Fitting a nanobody to a RusA-like endonuclease

The surface this nanobody covers is a mostly helical patch on a Holliday junction resolvase, the RusA-like endonuclease from Treponema. Aromatic and aliphatic side chains share the patch with acidic and basic ones.

Target sequence: MNYIFTLRGEVPAKKNNRQTLPNKKTIPSKNYQKWHEMALFSLIFQRKSQKLEKPLNQELHIEITLTHGDFRRRDGDNATSSILDTLMDSNIIEDDTWHFCRKITVENLYKKNEPSCTIRITDYK

Starting nanobody (VHH) sequence: DVQLQESGGGSVQAGGSLTLSCTASGLISSKEVLGWYRQAPGKERELIATILNESLTIYKDSVQGRFIITRDNTGDNTKSTVTLQMNRLKPEDTAVYYCNTLGGRNYPETWGQGTRVTVSS

Structure prediction before any mutation:
């Protein structure tokens, strides 16, 4: 099988912008929360448009192409957890553990002021 | 439990307009995505418009610019009304139109019974 999803904008790192609450717990930043809401909304529309009605529950290869809009320093795998969590929350994949996500490929590209993300999901062979 | 009820279907000549309404009863979060599907005779059901809360919308290209989805939530998430304003209707818009709560990890999918729209040339 072969599913393709696209997201506009820079994908924030979930762990890098956490907030500390008065009770000493931490939560994701407001920037991440806003991105996640918009990403979830977009991915739900895309999966339904592609007739993906049930989350994928087989062994998968997930190819993530991140296009950065600037040259700010980031770890090369910086956005991976953000993408995987959002794929689960949008009901595209059932689980992000290694039993399901058998191969994850990340490519980092640059296009000034035009950040985006492309996600290709195929069967793991 | 959530119940969805569509209304506003009917017959109209090409170029005309119709407004569909969907009333959700039961508990619906303002954070749930609501949408409209349609199914033309002999075709698969297709998603044409979605709305999140009262502000975020996505449309299928074939209806973009002609259809407008809106949502009005009452307080405490006890009722929601979703409206689909359909303008410049074409014969190919002839279908049964369904209101739907699009599913997510924590939100089960719910369908209405559908309302029929016929556009004559």

Residues are numbered sequentially along each chain, not by an antibody scheme. All structures and outcomes here are computed, not measured, and are judged at the predicted interface. Each mutant is made from, and compared with, the best design so far, called the incumbent.

1. The binder takes Leu56Phe in CDR2 and Leu102Thr in CDR3. Leu56 rests against target Phe41, and Leu102 against target Ile44 and Lys48. True or false: mutant and incumbent are predicted to bind about equally? False; the mutant is predicted to bind worse and is dropped. Phe56 adds contact with target Met38. Thr102 and binder Asn100 both hydrogen-bond to Lys48, but position 102 no longer reaches Ile44. Losing that nonpolar contact may outweigh the new bonds, though neither mutation can be blamed alone.

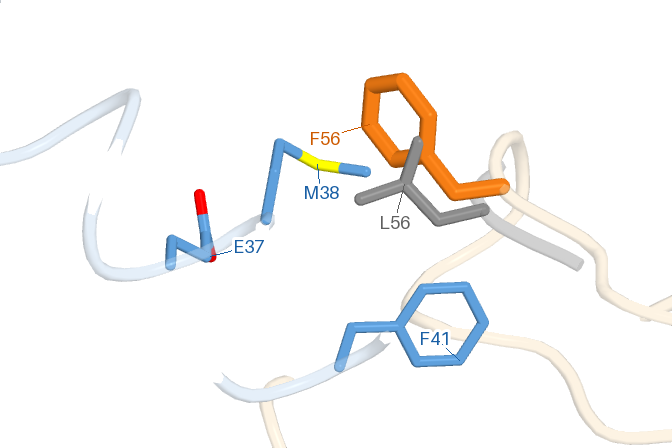
Leu56Phe, with the old side chain in gray, the new one in orange, and target Glu37, Met38 and Phe41 in blue. Throughout, dashed lines are the polar contacts of just the one model drawn; the description keeps to bonds found in a majority of the models.

2. Leu56Arg puts a positive charge in place of the binder leucine beside target Phe41. Is it likely to harm binding? Yes, it is predicted to be harmful, and Leu56 stays. Arg56 still meets Phe41, reaches target Met38 and forms a salt bridge with target Glu37. These gains do not explain the result; perhaps confining a long, charged side chain costs more than they return.

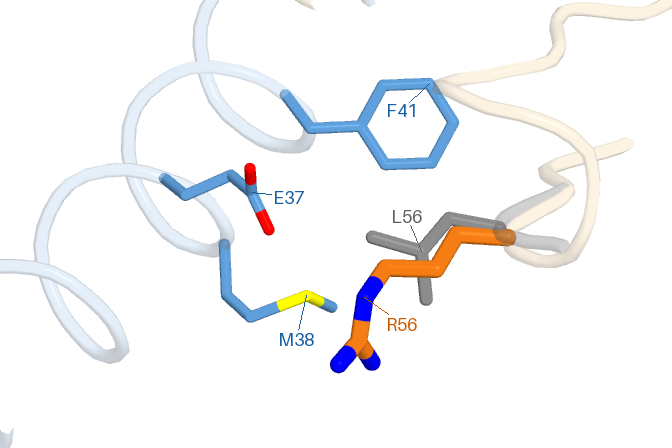
Leu56Arg with target Glu37, Met38 and Phe41.

3. Leu56Ala trims the same leucine, while Arg105Ser shortens a CDR3 residue that lies against target Met88 and Asp89, holding the latter by a salt bridge and a hydrogen bond between backbones. Is the target expected to be bound less tightly? Yes, less tightly in the prediction, so neither mutation is kept. Ala56 touches target Met38 and Phe41, whereas Ser105 loses the arginine's contacts and only grazes target Asn91. That loss is a plausible cause, but the pair does not isolate it.

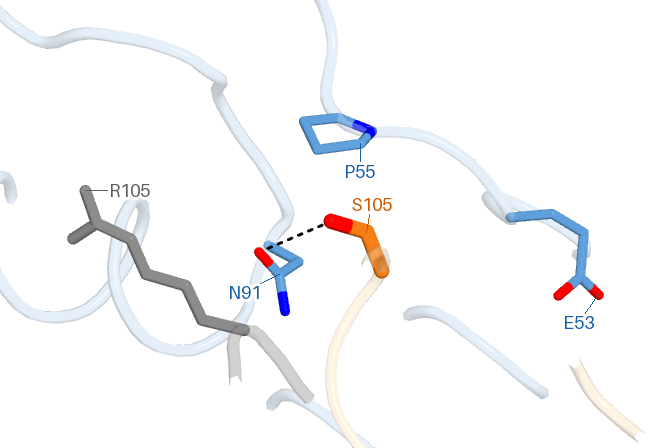
Arg105Ser, with the old binder laid onto the new pose, near target Glu53, Pro55 and Asn91.

4. Leu56Asn offers target Phe41 a neutral amide instead of a hydrocarbon. Would you keep this mutant or drop it? Either would do; predicted binding hardly shifts, and the incumbent stands. Asn56 sits against target Met38 and Phe41, which suggests that this position does not strictly need a hydrophobic residue.

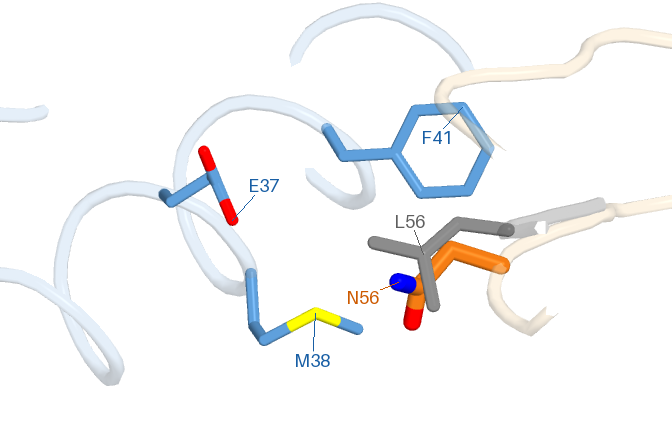
Leu56Asn with target Glu37, Met38 and Phe41.

5. Ile51Leu moves a methyl branch in a CDR2 residue that only brushes target Phe41. Is this a neutral change for binding? No, it is predicted to be strongly detrimental, and it is discarded. The mutant cannot be placed on the target with confidence, so there are no new contacts to interpret. Ile51 may support the shape of CDR2 from within, where its branching could matter.

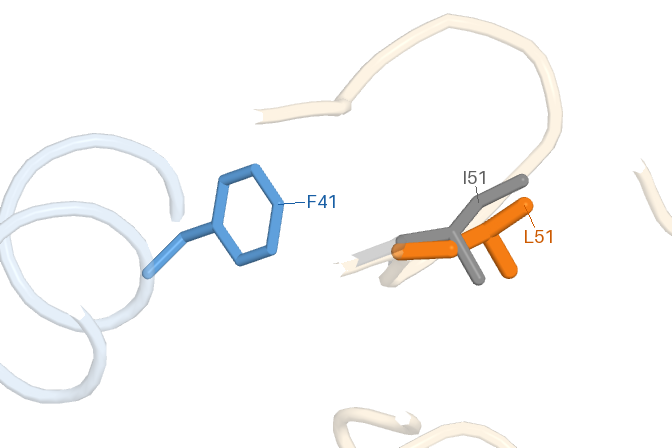
Ile51Leu, with the mutant laid onto the earlier design's pose, near target Phe41.

6. Gly103Tyr adds a ring to a CDR3 residue whose backbone hydrogen-bonds to target Arg47. Is modelled binding diminished? No, it is about the same, and the incumbent remains. Tyr103 leans on target Ile44, but the Arg47 bond disappears, as do the packing and salt bridge between binder Arg105 and target Asp89. The new nonpolar contact may roughly repay those losses.

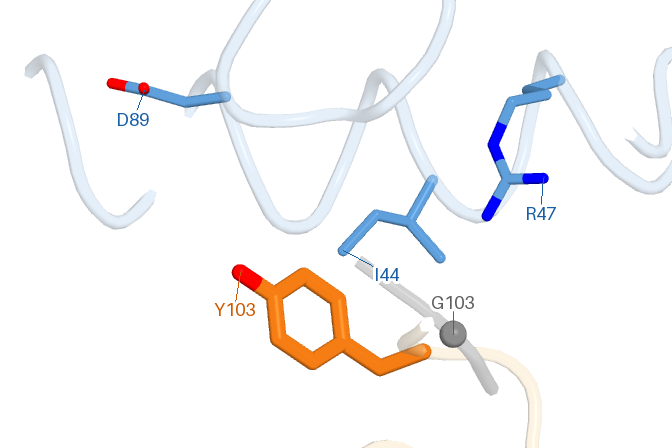
Gly103Tyr with target Ile44, Arg47 and Asp89.

7. Val33Ile in CDR1 comes with Ile58Leu in CDR2. Val33 touches target Phe41, and Ile58 lies across target Phe41, Ser42 and Phe45. The claim is that mutant and incumbent bind about equally in the model. True or false? False; the mutant is predicted to bind better and becomes the incumbent. Ile33 now also reaches target Ile44, while Leu58 keeps both phenylalanines and lets go of Ser42. Fuller coverage of the hydrophobic face is a likely reason, though the credit cannot be divided between the mutations.

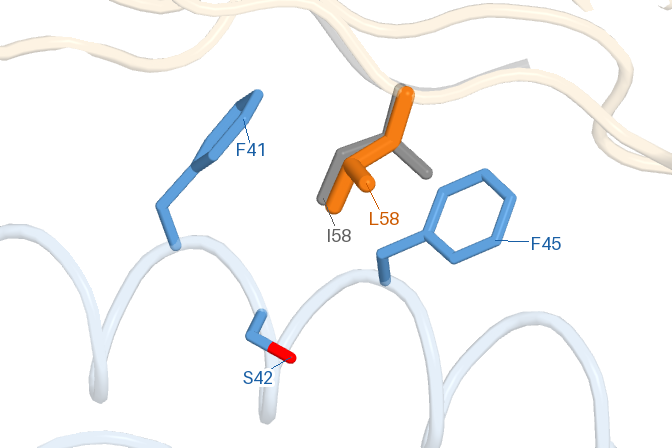
Ile58Leu with target Phe41, Ser42 and Phe45.

8. Glu109Tyr removes a CDR3 charge that forms a salt bridge with target Lys48 but also sits near the like-charged target Glu53. Is it likely to be harmful? Yes, predicted binding falls steeply, and Glu109 stays. Tyr109 finds no stable partner on the target, and binder Arg105 stops packing against target Asp89. The attraction to Lys48 seems to be worth more than relief from Glu53.

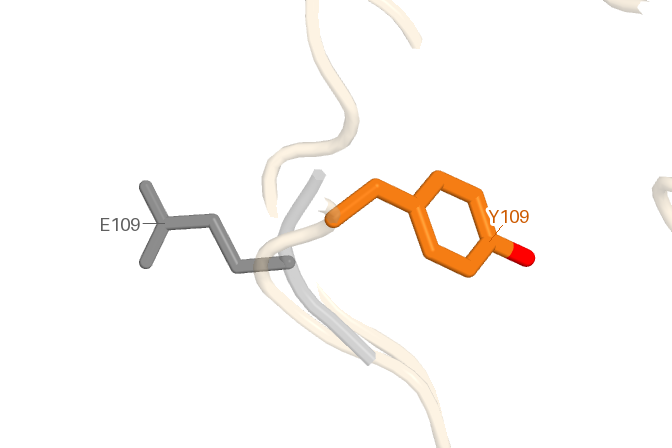
Glu109Tyr, with the old binder laid onto the new pose and no target residue close enough to draw.

9. Asn53His alters a CDR2 residue in only marginal contact with target Glu37. Will the target be bound less tightly? No, about equally tightly by prediction, and the mutation is not carried forward. His53 gains a hydrogen bond to Glu37, but such a bond may do little more than replace one to water.

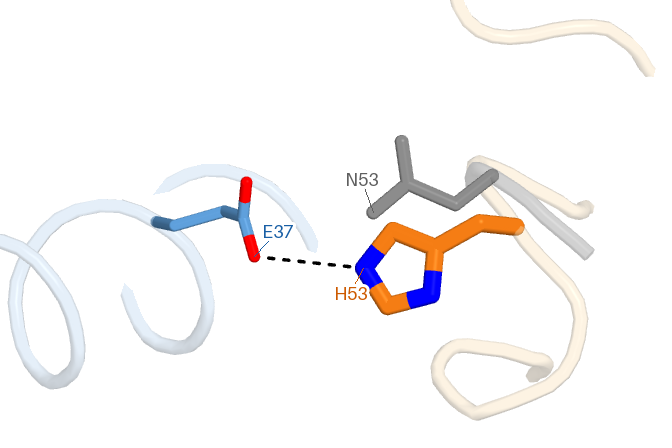
Asn53His with target Glu37.

10. Leu58Asn places an amide where the binder's leucine lies on target Phe41 and Phe45. Would you keep it or drop it? Drop it; computed binding suffers badly. Asn58 touches the same two rings, so the difference is probably chemical: an amide sheds water there without finding good hydrogen-bond partners. The exchange tolerated at position 56 is costly at 58.

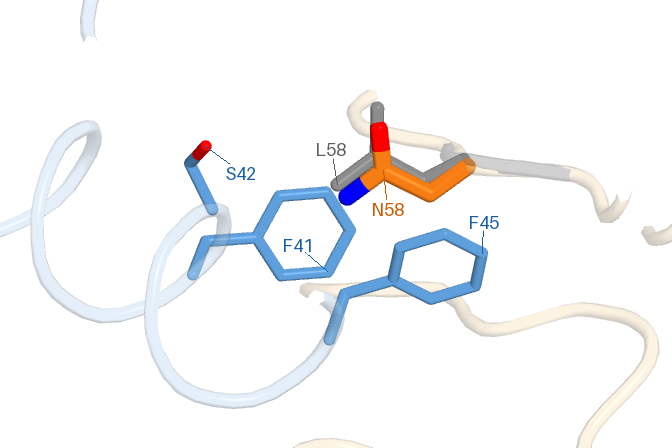
Leu58Asn with target Phe41, Ser42 and Phe45.

11. Leu52Gly removes a CDR2 side chain that nestles against target Glu37 and Phe41. Is the change neutral as far as binding goes? No, it is predicted to be detrimental, so Leu52 remains. Gly52 makes only glancing contact with Phe41. Lost packing is the likely cause, perhaps compounded by a more flexible loop.

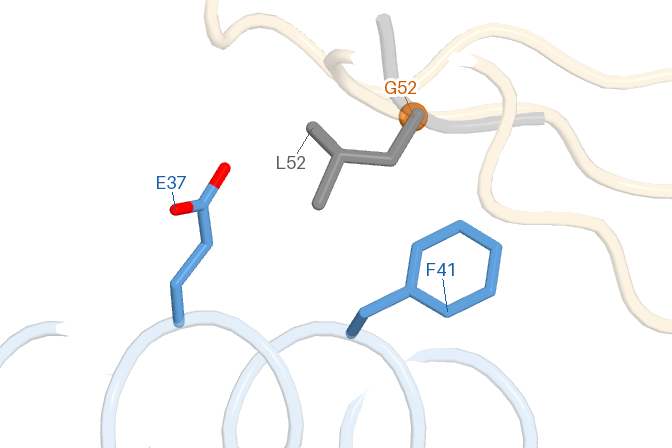
Leu52Gly with target Glu37 and Phe41.

12. Gly103Leu puts a branched side chain on the binder glycine that hydrogen-bonds to target Arg47. Is predicted binding diminished? Yes, and the incumbent holds. Leu103 loses that bond and scarcely reaches target Ile44, while binder Arg105 loses its packing on target Asp89. Unlike tyrosine, leucine appears to give up the glycine's bond with little in exchange.

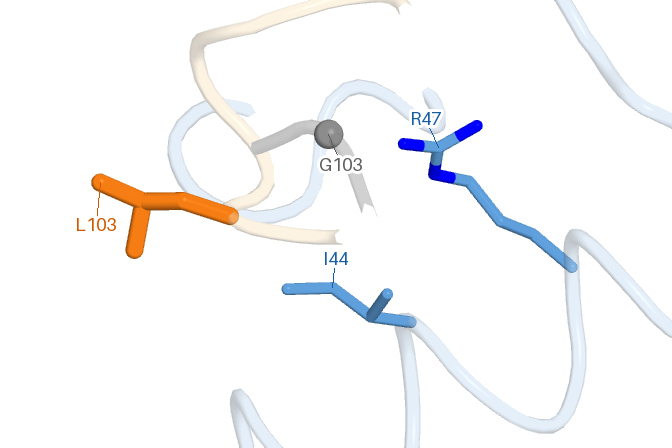
Gly103Leu with target Ile44 and Arg47.

13. Leu52Met gives the binder an unbranched side chain where leucine meets target Glu37 and Phe41. True or false: the two designs are expected to bind about equally? True, and the incumbent is retained. Met52 keeps both contacts. Elsewhere, the backbone of binder Gly104 gains a hydrogen bond to target Asn91, and binder Arg105 loses its packing on target Asp89. Taken with the glycine mutant, this suggests that position 52 needs nonpolar bulk more than an exact shape.

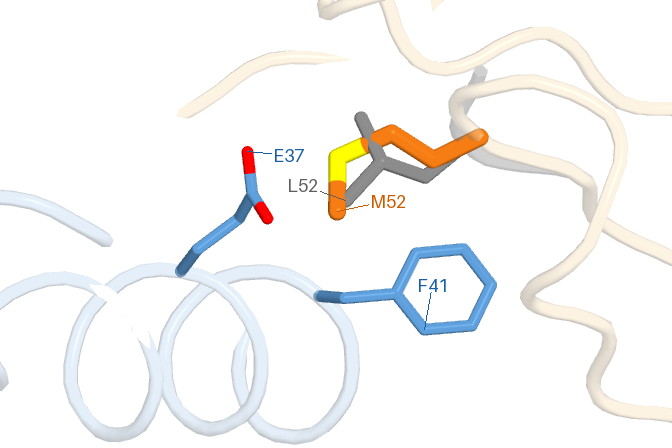
Leu52Met with target Glu37 and Phe41.

14. Glu32Tyr replaces an acidic CDR1 residue that has no consistent contact with the target. Is it likely to hurt binding? No, it is predicted to help, and Tyr32 joins Ile33 and Leu58 in the incumbent. The tyrosine has no consistent target contact either, though the backbone of binder Gly104 now hydrogen-bonds to target Asn91. That bond also appears with Leu52Met, without a net gain, so the contacts leave the benefit unexplained. An indirect effect on the loops is possible.

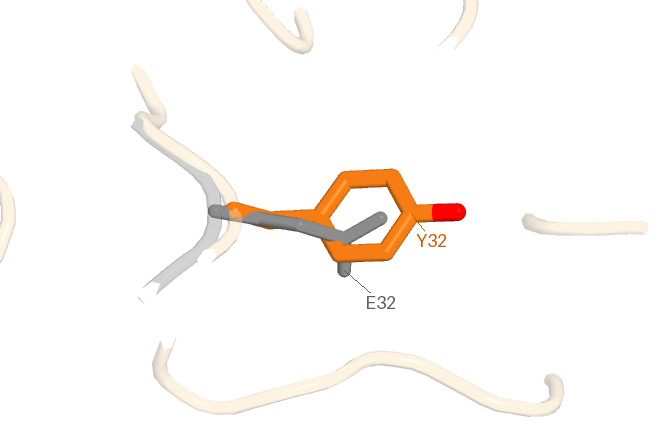
Glu32Tyr, with no target residue close enough to draw.

15. Gly104Tyr adds a large ring to the CDR3 glycine whose backbone now bonds to target Asn91. Will the target be held less tightly? No, more tightly according to the prediction, and this mutant takes over as incumbent. Tyr104 trades that bond for contact with target Leu40, Ile44 and Ser90. Its ring probably covers a largely nonpolar surface that glycine cannot reach.

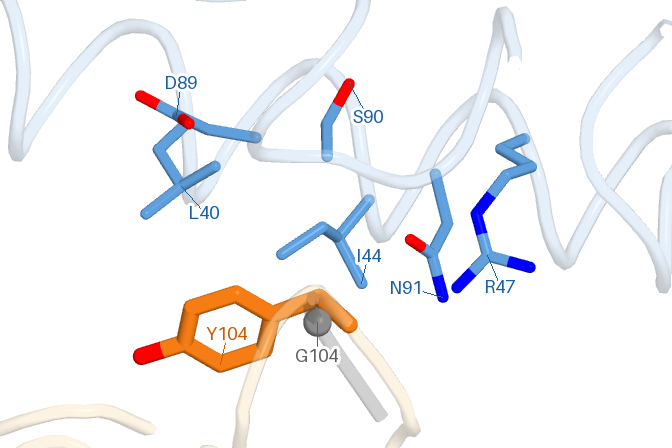
Gly104Tyr with target Leu40, Ile44, Arg47, Asp89, Ser90 and Asn91.

16. Asn53Pro changes the CDR2 asparagine that just skims target Glu37. Is this mutant one to keep or to drop? Drop it; predicted binding is far worse. Pro53 makes no lasting target contact, binder Ile33 loses target Ile44, and binder Leu56 loses Glu37. Binder Glu54 also ends up near Glu37, bringing like charges together. Since histidine is tolerated here, proline's constrained backbone probably distorts the loop.

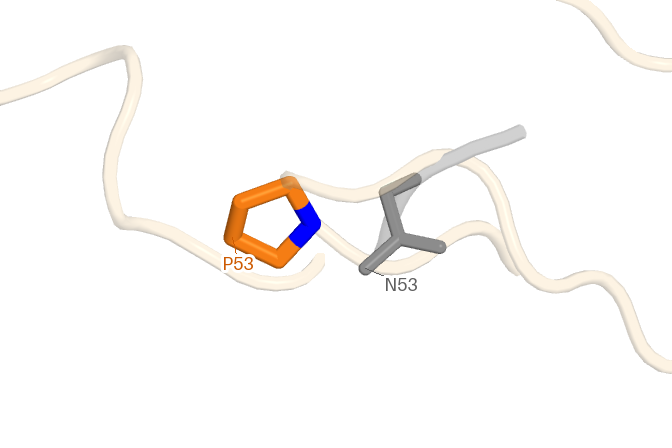
Asn53Pro, with the old binder laid onto the new pose and no target residue near enough to draw.

The best design overall is mutant 15, which carries Glu32Tyr, Val33Ile, Ile58Leu and Gly104Tyr. It is predicted to bind far better than the starting nanobody, and its interface is modelled with confidence.

Final nanobody sequence: DVQLQESGGGSVQAGGSLTLSCTASGLISSKYILGWYRQAPGKERELIATILNESLTLYKDSVQGRFIITRDNTGDNTKSTVTLQMNRLKPEDTAVYYCNTLGYRNYPETWGQGTRVTVSS

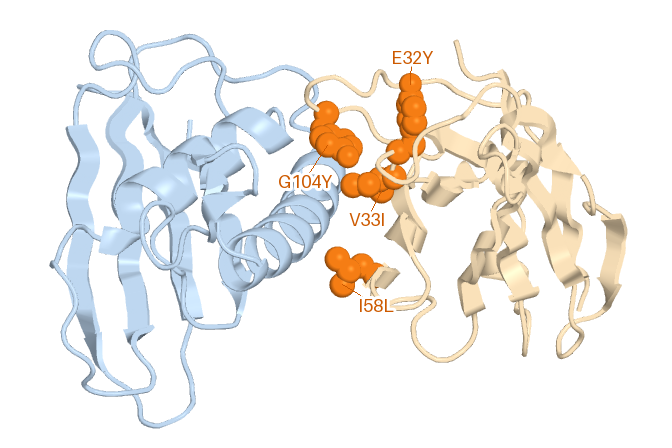
The whole final complex, with the target pale blue, the binder pale orange, and side chains that differ from the start as orange spheres.

On this target, the predictions favor nonpolar cover for the helical face formed by Phe41, Ile44 and Phe45. Binder Ile33, Leu52, Leu58 and Leu102 supply it, along with the unvaried Leu47 and Thr50. Position 58 favors an aliphatic side chain, position 52 accepts leucine or methionine, and tyrosine at 104 extends the cover to target Leu40 and Ser90. Tyrosine is also favored at binder position 32, for no clear reason at the interface.

Around that face, the predictions favor an acid at binder position 109 to pair with target Lys48. Binder Gly103 bonds to target Arg47 and binder Arg105 to target Asp89, although one mutant loses both the Arg47 bond and the Asp89 salt bridge at no net cost. Framework Glu44 and Arg45, never mutated, engage target Lys51.

The changes to avoid in the binder are asparagine at 58, glycine at 52, arginine at 56, leucine at 103 and tyrosine at 109. The predictions also favor keeping Ile51 and excluding proline from position 53, probably because these positions shape CDR2 even though they hardly touch the target.